# Nanobody substitutions against the ATP-cone domain of NrdR

An arginine projected from a helix on the target, a positive charge among exposed valines. The target was the ATP-cone domain of the transcriptional repressor NrdR from Opitutus terrae, and the binder was a 126-residue nanobody. All structures here were modelled, and each verdict on binding was a prediction from the modelled interface, not a measurement.

Target sequence: IVVIKRDGRREEFSRDKLLHAVRAACHKRPVDVEQITMLIEDVIDMLEAHYDSEIPSAAIGDAVMQRLRSMDQVAYVRFASVYKEFRDVSE

Starting nanobody: QVQLVESGGGLVQPGGSLRLSCAASGFSFESPDLVYMGWFRQAPGQGLEAVAAINSYSGSTYYADSVKGRFTISRDNSKNTLYLQMNSLRAEDTAVYYCAADELIDAYLKDYELYWGQGTLVTVSS

Predicted complex (target, then binder):
Amino acid sequence: IVVIKRDGRREEFSRDKLLHAVRAACHKRPVDVEQITMLIEDVIDMLEAHYDSEIPSAAIGDAVMQRLRSMDQVAYVRFASVYKEFRDVSE
Amino acid sequence: QVQLVESGGGLVQPGGSLRLSCAASGFSFESPDLVYMGWFRQAPGQGLEAVAAINSYSGSTYYADSVKGRFTISRDNSKNTLYLQMNSLRAEDTAVYYCAADELIDAYLKDYELYWGQGTLVTVSS
Repeated sequence: IVVIKRDGRREEFSRDKLLHAVRAACHKRPVDVEQITMLIEDVIDMLEAHYDSEIPSAAIGDAVMQRLRSMDQVAYVRFASVYKEFRDVSE
Repeated sequence: QVQLVESGGGLVQPGGSLRLSCAASGFSFESPDLVYMGWFRQAPGQGLEAVAAINSYSGSTYYADSVKGRFTISRDNSKNTLYLQMNSLRAEDTAVYYCAADELIDAYLKDYELYWGQGTLVTVSS
């Protein structure tokens, strides 16, 4: 399974890389390891259900952000600021 | 010592306007470690909600759906101050508003330092 970056580069999907990114966004937040693990597995399950061999990096980021928003609002803004630019409807 | 000091809260009628300010000291808005600054709010009996944020590097903004078109976040780096212009206020905007700054102080360890202001109360009442 390959991740297609915004610039067209290709990278092998890494669960560990995704886990570290989400854990970093949740640093010093009241979110336990079980919540993070469940989020990661749910994201992976969703991506495997909708994509075959290639996944856009934007799809991964969007899936994470949707779930973080419900989990911790600070982690959500932090993740969006580092891994995906803020956007409003006018962008 | 990093400090964030909010001001501008108060009592206002529905449809009115308020401008919140957040004066920062102990760090610069031009710090390369700063990831975002933003406003969060907490209404009585509710969880914390992200209201608006501005990305330090790109200047891109985020707004909660409930405030889009009514609230505007901005900053003045020369005054080290963050602003939230709140127009067309509604009863549901009643909350304590907090200014926040989030720095990534160790990129290798993904170590963040989150700073909060003390909060300023906004009450929207007819």

Numbering runs sequentially along each chain, following no antibody scheme. The arginine, target Arg78, shared its helix with Gln73, Val74, Val77 and Ser81, while Ala24, His27 and Lys28 formed an adjoining patch. Each mutant was made from the incumbent, the best design so far, and compared with it.

## Leu114 to Asp

The binder's Leu114, in CDR3, rested against target Val74. With Asp there, the nanobody was predicted to bind less readily, and the starting design stayed. No reliable pose emerged, probably because a carboxylate is costly to bury against valine.

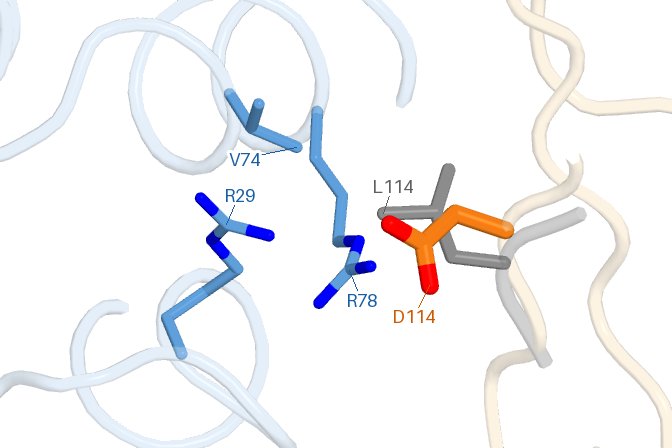
Leu114 to Asp, with the old side chain gray, the new one orange, and target Arg29, Val74 and Arg78 blue. Throughout, dashed lines are the polar contacts of just the one model drawn; the discussion ignores those that don't recur across predictions.

## Tyr36 to Phe

Tyr36 in CDR1 lay against target Val77, Arg78 and Ser81. The Phe mutant was a stronger predicted binder and became the incumbent. Its ring kept Val77 and Arg78 but left Ser81, while binder Asn55 settled against Ser81 and binder Tyr57 against target Val82. Removing the hydroxyl may have let CDR2 sit closer.

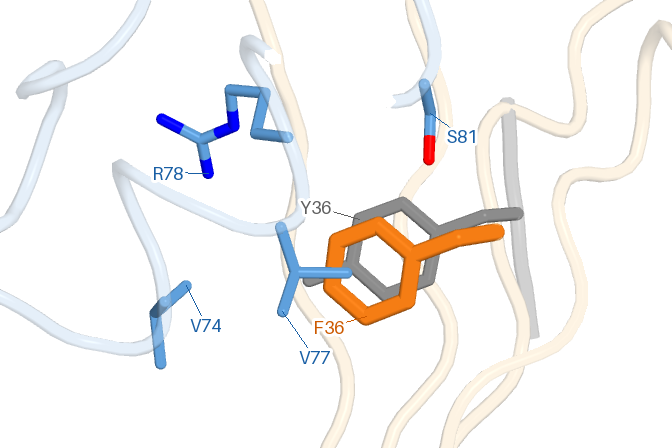
Tyr36 to Phe beside target Val74, Val77, Arg78 and Ser81.

## Asp111 to Glu

Asp111 in CDR3 hydrogen-bonded to target His27. Edited to Glu, the nanobody was expected to bind far more strongly, and the substitution was kept. Glu111 lay against His27 without the hydrogen bond. Its extra methylene may have fitted the ring better, though the contacts hardly explained so large a gain.

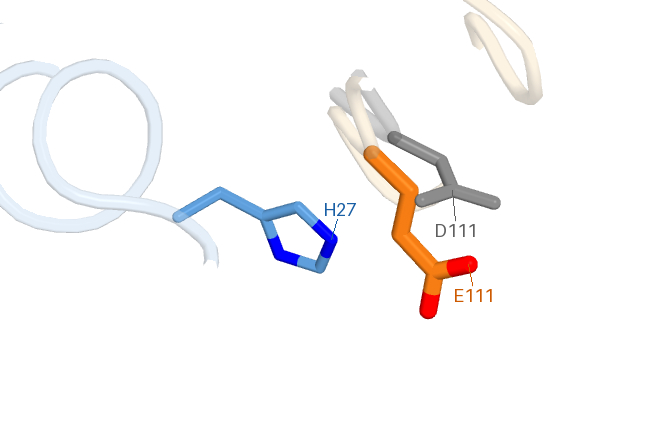
Asp111 to Glu beside target His27.

## Asp102 to Ser

Asp102 in CDR3 formed a salt bridge with target Arg78. Swapping in Ser gave a much weaker predicted binder, which was dropped. It could not be placed with confidence; a short, neutral side chain presumably left the arginine without its countercharge.

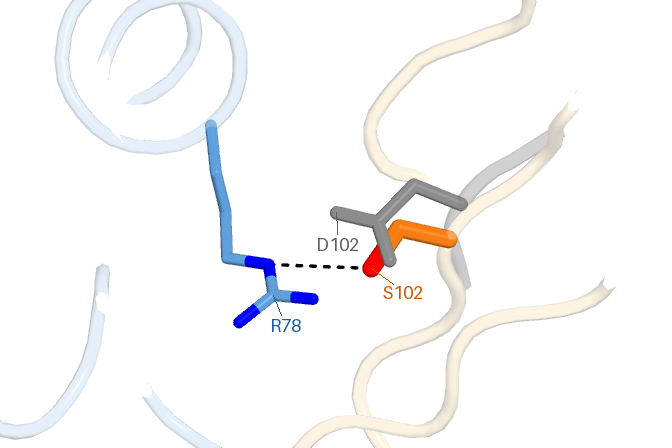
Asp102 to Ser beside target Arg78.

## Asn55 to Trp

Asn55 in CDR2 touched target Ser81 and hydrogen-bonded to its backbone. Predicted binding was impaired in the Trp mutant, and Asn stayed. Trp55 instead bonded to the backbone of target Val77 and touched Val77 and Ala80, while binder Tyr57 lost target Val82. The bulky indole apparently unsettled the loop.

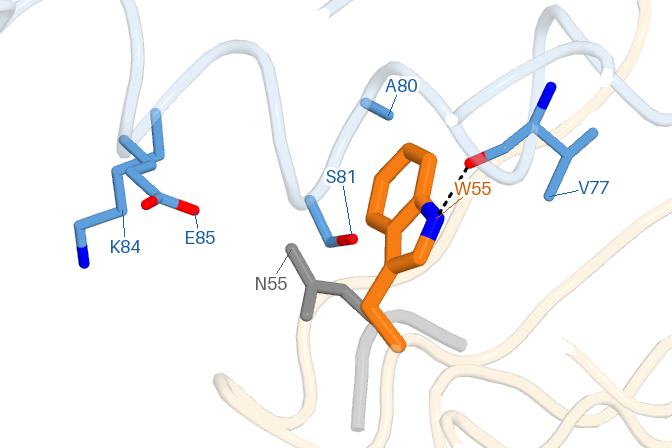
Asn55 to Trp near target Val77, Ala80 and Ser81.

## Tyr57 to Asn and Tyr112 to Leu

Tyr57 in CDR2 touched target Ser81 and Val82. Tyr112 in CDR3 met target Ala24, His27 and Arg78, with a backbone hydrogen bond to His27. Where Asn and Leu replaced them, computed affinity fell steeply, and the incumbent stood. No dependable pose remained. Lost aromatic packing was a likely cause, but the two effects could not be separated.

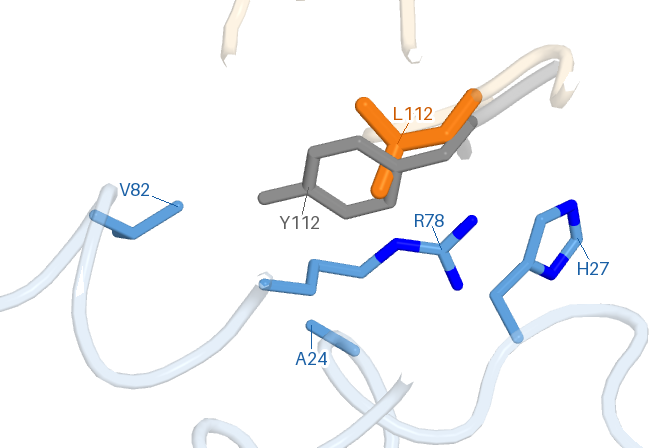
Tyr112 to Leu among target Ala24, His27, Arg78 and Val82.

## Asp102 to Tyr and Tyr112 to Asn

Binder Asp102 and Tyr112 both engaged target Arg78, one by charge and one by packing. Given Tyr and Asn respectively, the nanobody was predicted to bind far less readily, and neither was kept. Its placement was uncertain, plausibly because the arginine had lost both partners together.

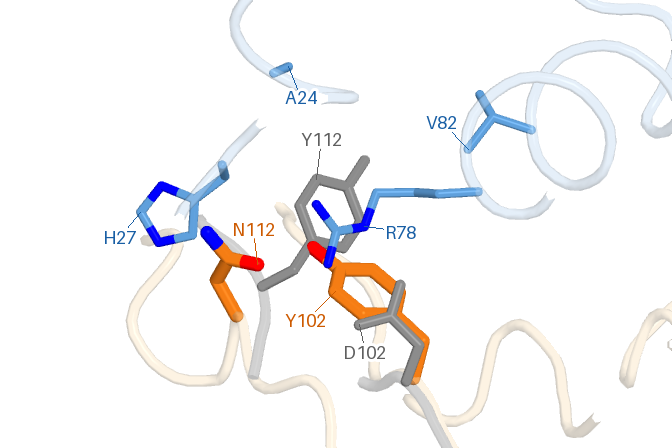
Tyr112 to Asn and Asp102 to Tyr, overlaid on the earlier pose, with target Ala24, His27, Arg78 and Val82.

## Tyr62 to Phe

Tyr62 in CDR2 hydrogen-bonded to target Arg69 and leaned on target Tyr76. The Phe mutant was about equal to the incumbent in predicted binding and was not adopted. Only the Tyr76 contact survived, suggesting that the hydrogen bond had added little.

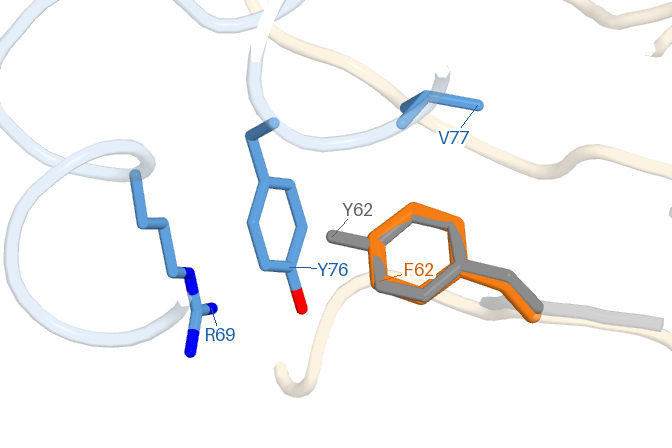
Tyr62 to Phe near target Arg69, Tyr76 and Val77.

## Leu34 to Ile

Leu34 in CDR1 had no lasting contact with the target. Edited to Ile, the nanobody was expected to bind less strongly, so Leu stayed. Ile34 made no consistent contact either, leaving the loss unexplained.

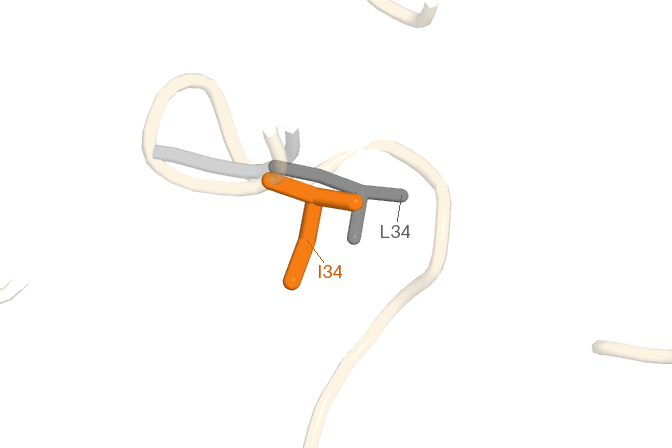
Leu34 to Ile, with no target residue near enough to draw.

## Ser56 to Gly and Leu109 to Lys

Neither Ser56 in CDR2 nor Leu109 in CDR3 touched the target consistently. With Gly and Lys swapped in, the mutant ended up a stronger predicted binder and became the incumbent. The new residues also lacked steady contacts. Altered loop shape or surface charge may have helped, but neither substitution could be credited alone.

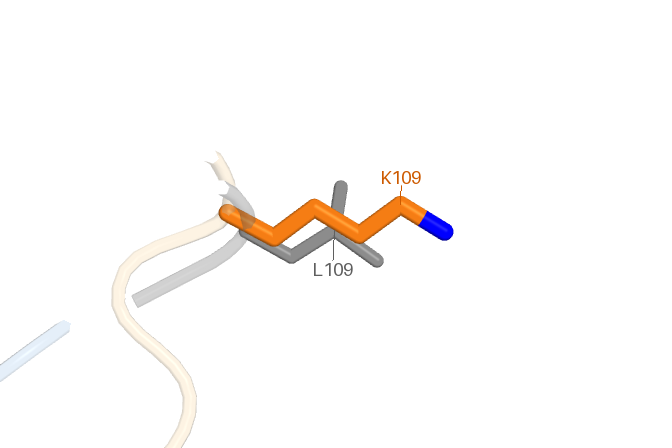
Leu109 to Lys, with no target residue within drawing range.

## Tyr112 to Val

Binder Tyr112 still met target Ala24, His27 and Arg78. Modelled binding was severely impaired in the Val mutant, which was discarded. Val112 retained His27 and Arg78 but lost Ala24 and the backbone hydrogen bond to His27. It was probably too short to span the site.

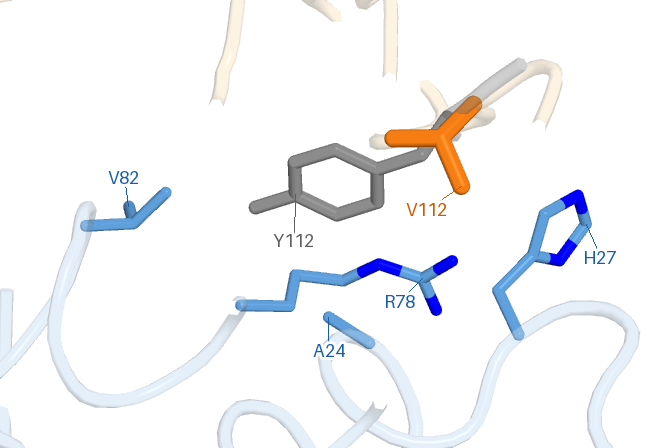
Tyr112 to Val among target Ala24, His27, Arg78 and Val82.

## Tyr112 to Ala

The same tyrosine, with the same partners, was cut back to Ala. Predicted affinity slipped, though less than with Val, and Tyr stayed. Ala112 only grazed target His27 and Arg78, while binder Lys110 left target Ala24 for Tyr83, near the like-charged Arg87. Lost packing probably hurt both mutants, but size alone could not explain why Ala fared better.

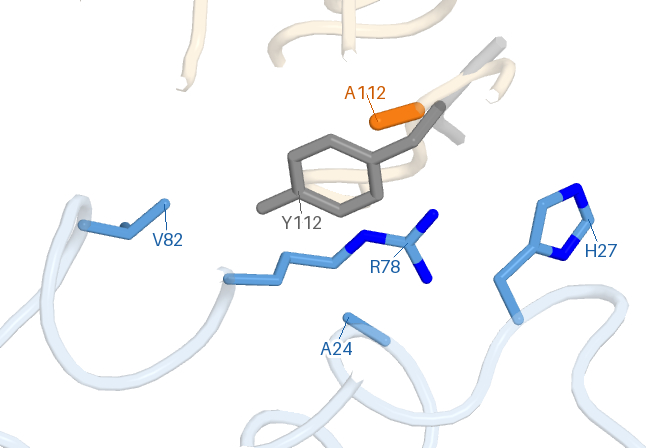
Tyr112 to Ala among target Ala24, His27, Arg78 and Val82.

## Tyr62 to Arg and Asp102 to Tyr

In this incumbent, binder Tyr62 had no persistent contact, whereas Asp102 still paired with target Arg78. Carrying Arg and Tyr respectively, the nanobody was predicted to bind far less readily and was set aside. No trustworthy pose was found. The missing salt bridge was the likelier cause, given the Ser102 mutant, although Arg62 was never tested alone.

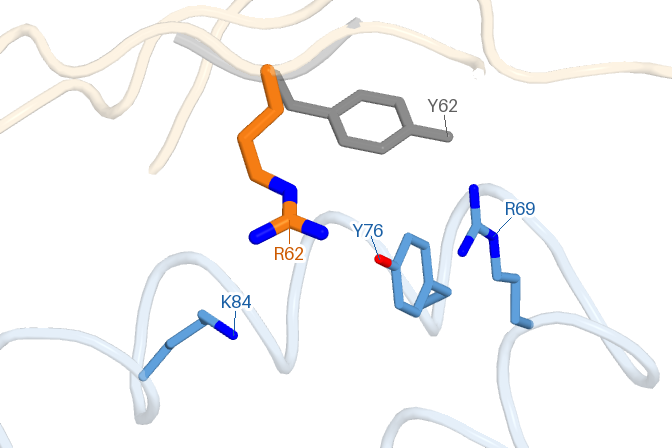
Tyr62 to Arg, overlaid on the earlier pose, with target Arg69, Tyr76 and Lys84.

## Phe36 to Leu

Binder Phe36 covered target Val77 and Arg78. The Leu mutant was a far weaker predicted binder, and Phe remained. Leu36 touched Val77 and Phe86, as binder Tyr62 now did, but missed Arg78. Binder Phe40, Asn55 and Tyr57 lost their packing against target Val77, Ser81 and Val82, respectively. A flat ring seemed to support the neighbouring contacts in a way that hydrophobicity alone could not.

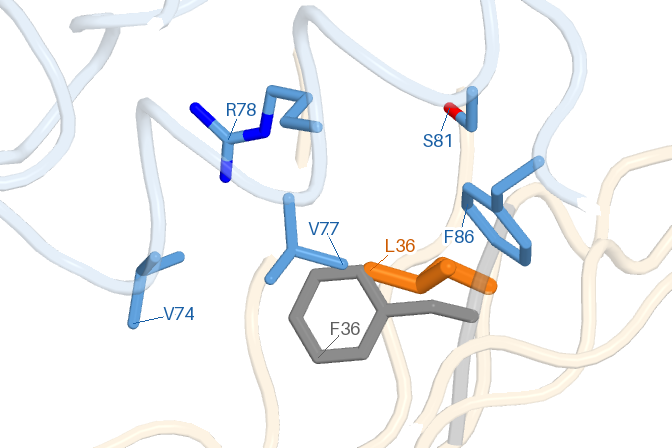
Phe36 to Leu near target Val77, Arg78, Ser81 and Phe86.

## Phe36 to Tyr and Asn55 to Pro

Binder Phe36 lay on target Val77 and Arg78, and binder Asn55 bonded to the backbone of target Ser81. Edited to Tyr and Pro, the nanobody was expected to bind less strongly, and the incumbent held. Tyr36 regained Ser81, but Pro55, which cannot donate a hydrogen bond, made no stable contact. Binder Tyr57 traded target Val82 for Glu85, and binder Tyr112 lost its bond to target His27. The hydroxyl had been unfavorable earlier, so proline's share was uncertain.

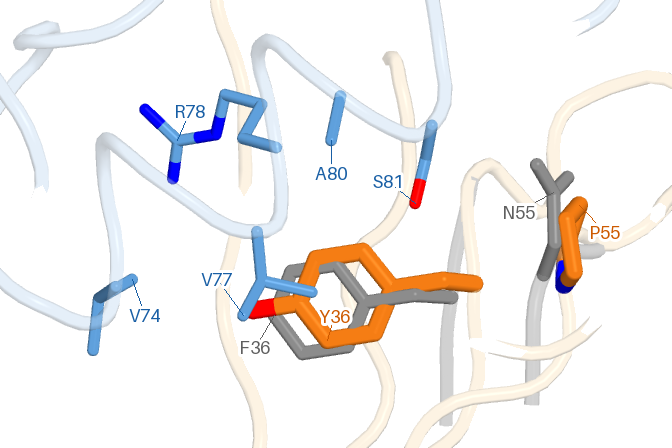
Phe36 to Tyr and Asn55 to Pro near target Val77, Arg78, Ala80 and Ser81.

## Lys110 to Thr and Leu114 to Met

In CDR3, Lys110 touched target His20 and Ala24, and Leu114 touched target Val74. Swapping in Thr and Met gave a weaker predicted binder, which was not retained. Thr110 hydrogen-bonded to His20 and kept Ala24, while Met114 kept Val74. These contacts neither explained the loss nor assigned it to one substitution.

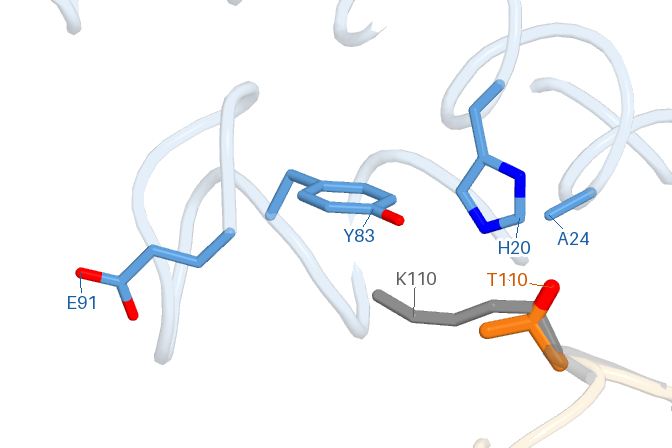
Lys110 to Thr near target His20, Ala24, Tyr83 and Glu91.

## Ala53 to Trp and Asp102 to Phe

Ala53 in CDR2 just brushed target Val77, and binder Asp102 paired with target Arg78. With Trp and Phe in their places, predicted binding was greatly impaired, and the incumbent stayed. Trp53 met target Tyr76 and Val77, and Phe102 lay against Arg78. The pose shifted, however, and binder Ala50, Asn55 and Tyr57 lost packing along the helix. Lost charge, added bulk or both could have been responsible.

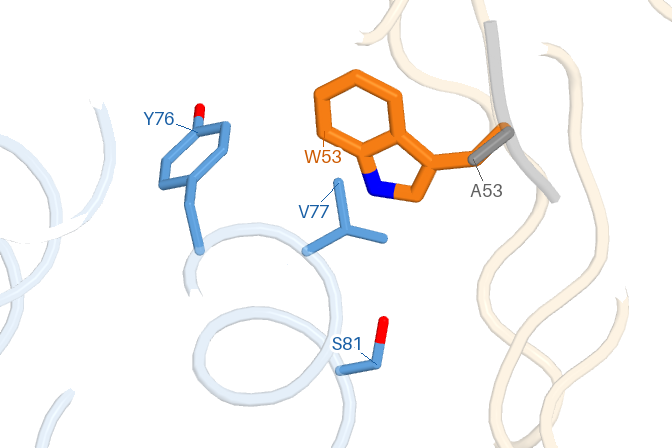
Ala53 to Trp near target Tyr76, Val77 and Ser81.

## Tyr36 to Phe, Ser56 to Gly, Leu109 to Lys and Asp111 to Glu

The best design carried these four substitutions. It had a confidently modelled interface and was predicted to bind far better than the start.

Final nanobody: QVQLVESGGGLVQPGGSLRLSCAASGFSFESPDLVFMGWFRQAPGQGLEAVAAINGYSGSTYYADSVKGRFTISRDNSKNTLYLQMNSLRAEDTAVYYCAADELIDAYKKEYELYWGQGTLVTVSS

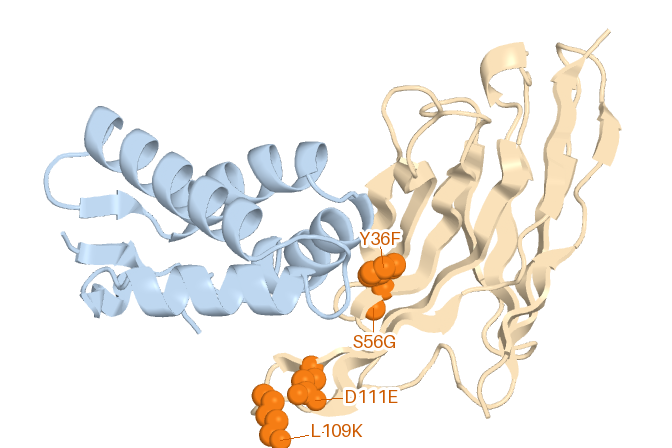
The whole final complex, with the target pale blue, the binder pale orange and the side chains that differ from the start as orange spheres.

The predictions favored a binder that surrounded target Arg78 with a carboxylate at position 102, a phenyl ring without a hydroxyl at 36, and a tyrosine at 112 reaching across to target Ala24 and His27. They preferred Glu to Asp at 111, Asn at 55 against target Ser81, and a nonpolar Leu at 114 against target Val74. Framework Phe40, Ala50 and Trp116 covered the helix around target Gln73 and Val74, and binder Glu113 paired with target Lys28, though none of these was varied.

The computed rankings argued against removing the charge at 102, replacing the rings at 36 or 112 with aliphatic side chains, placing a bulky indole at 55, or putting a carboxylate at 114. They gave little reason to add hydrogen bonds for their own sake, since those made by Tyr62 and Asp111 were given up at no predicted cost.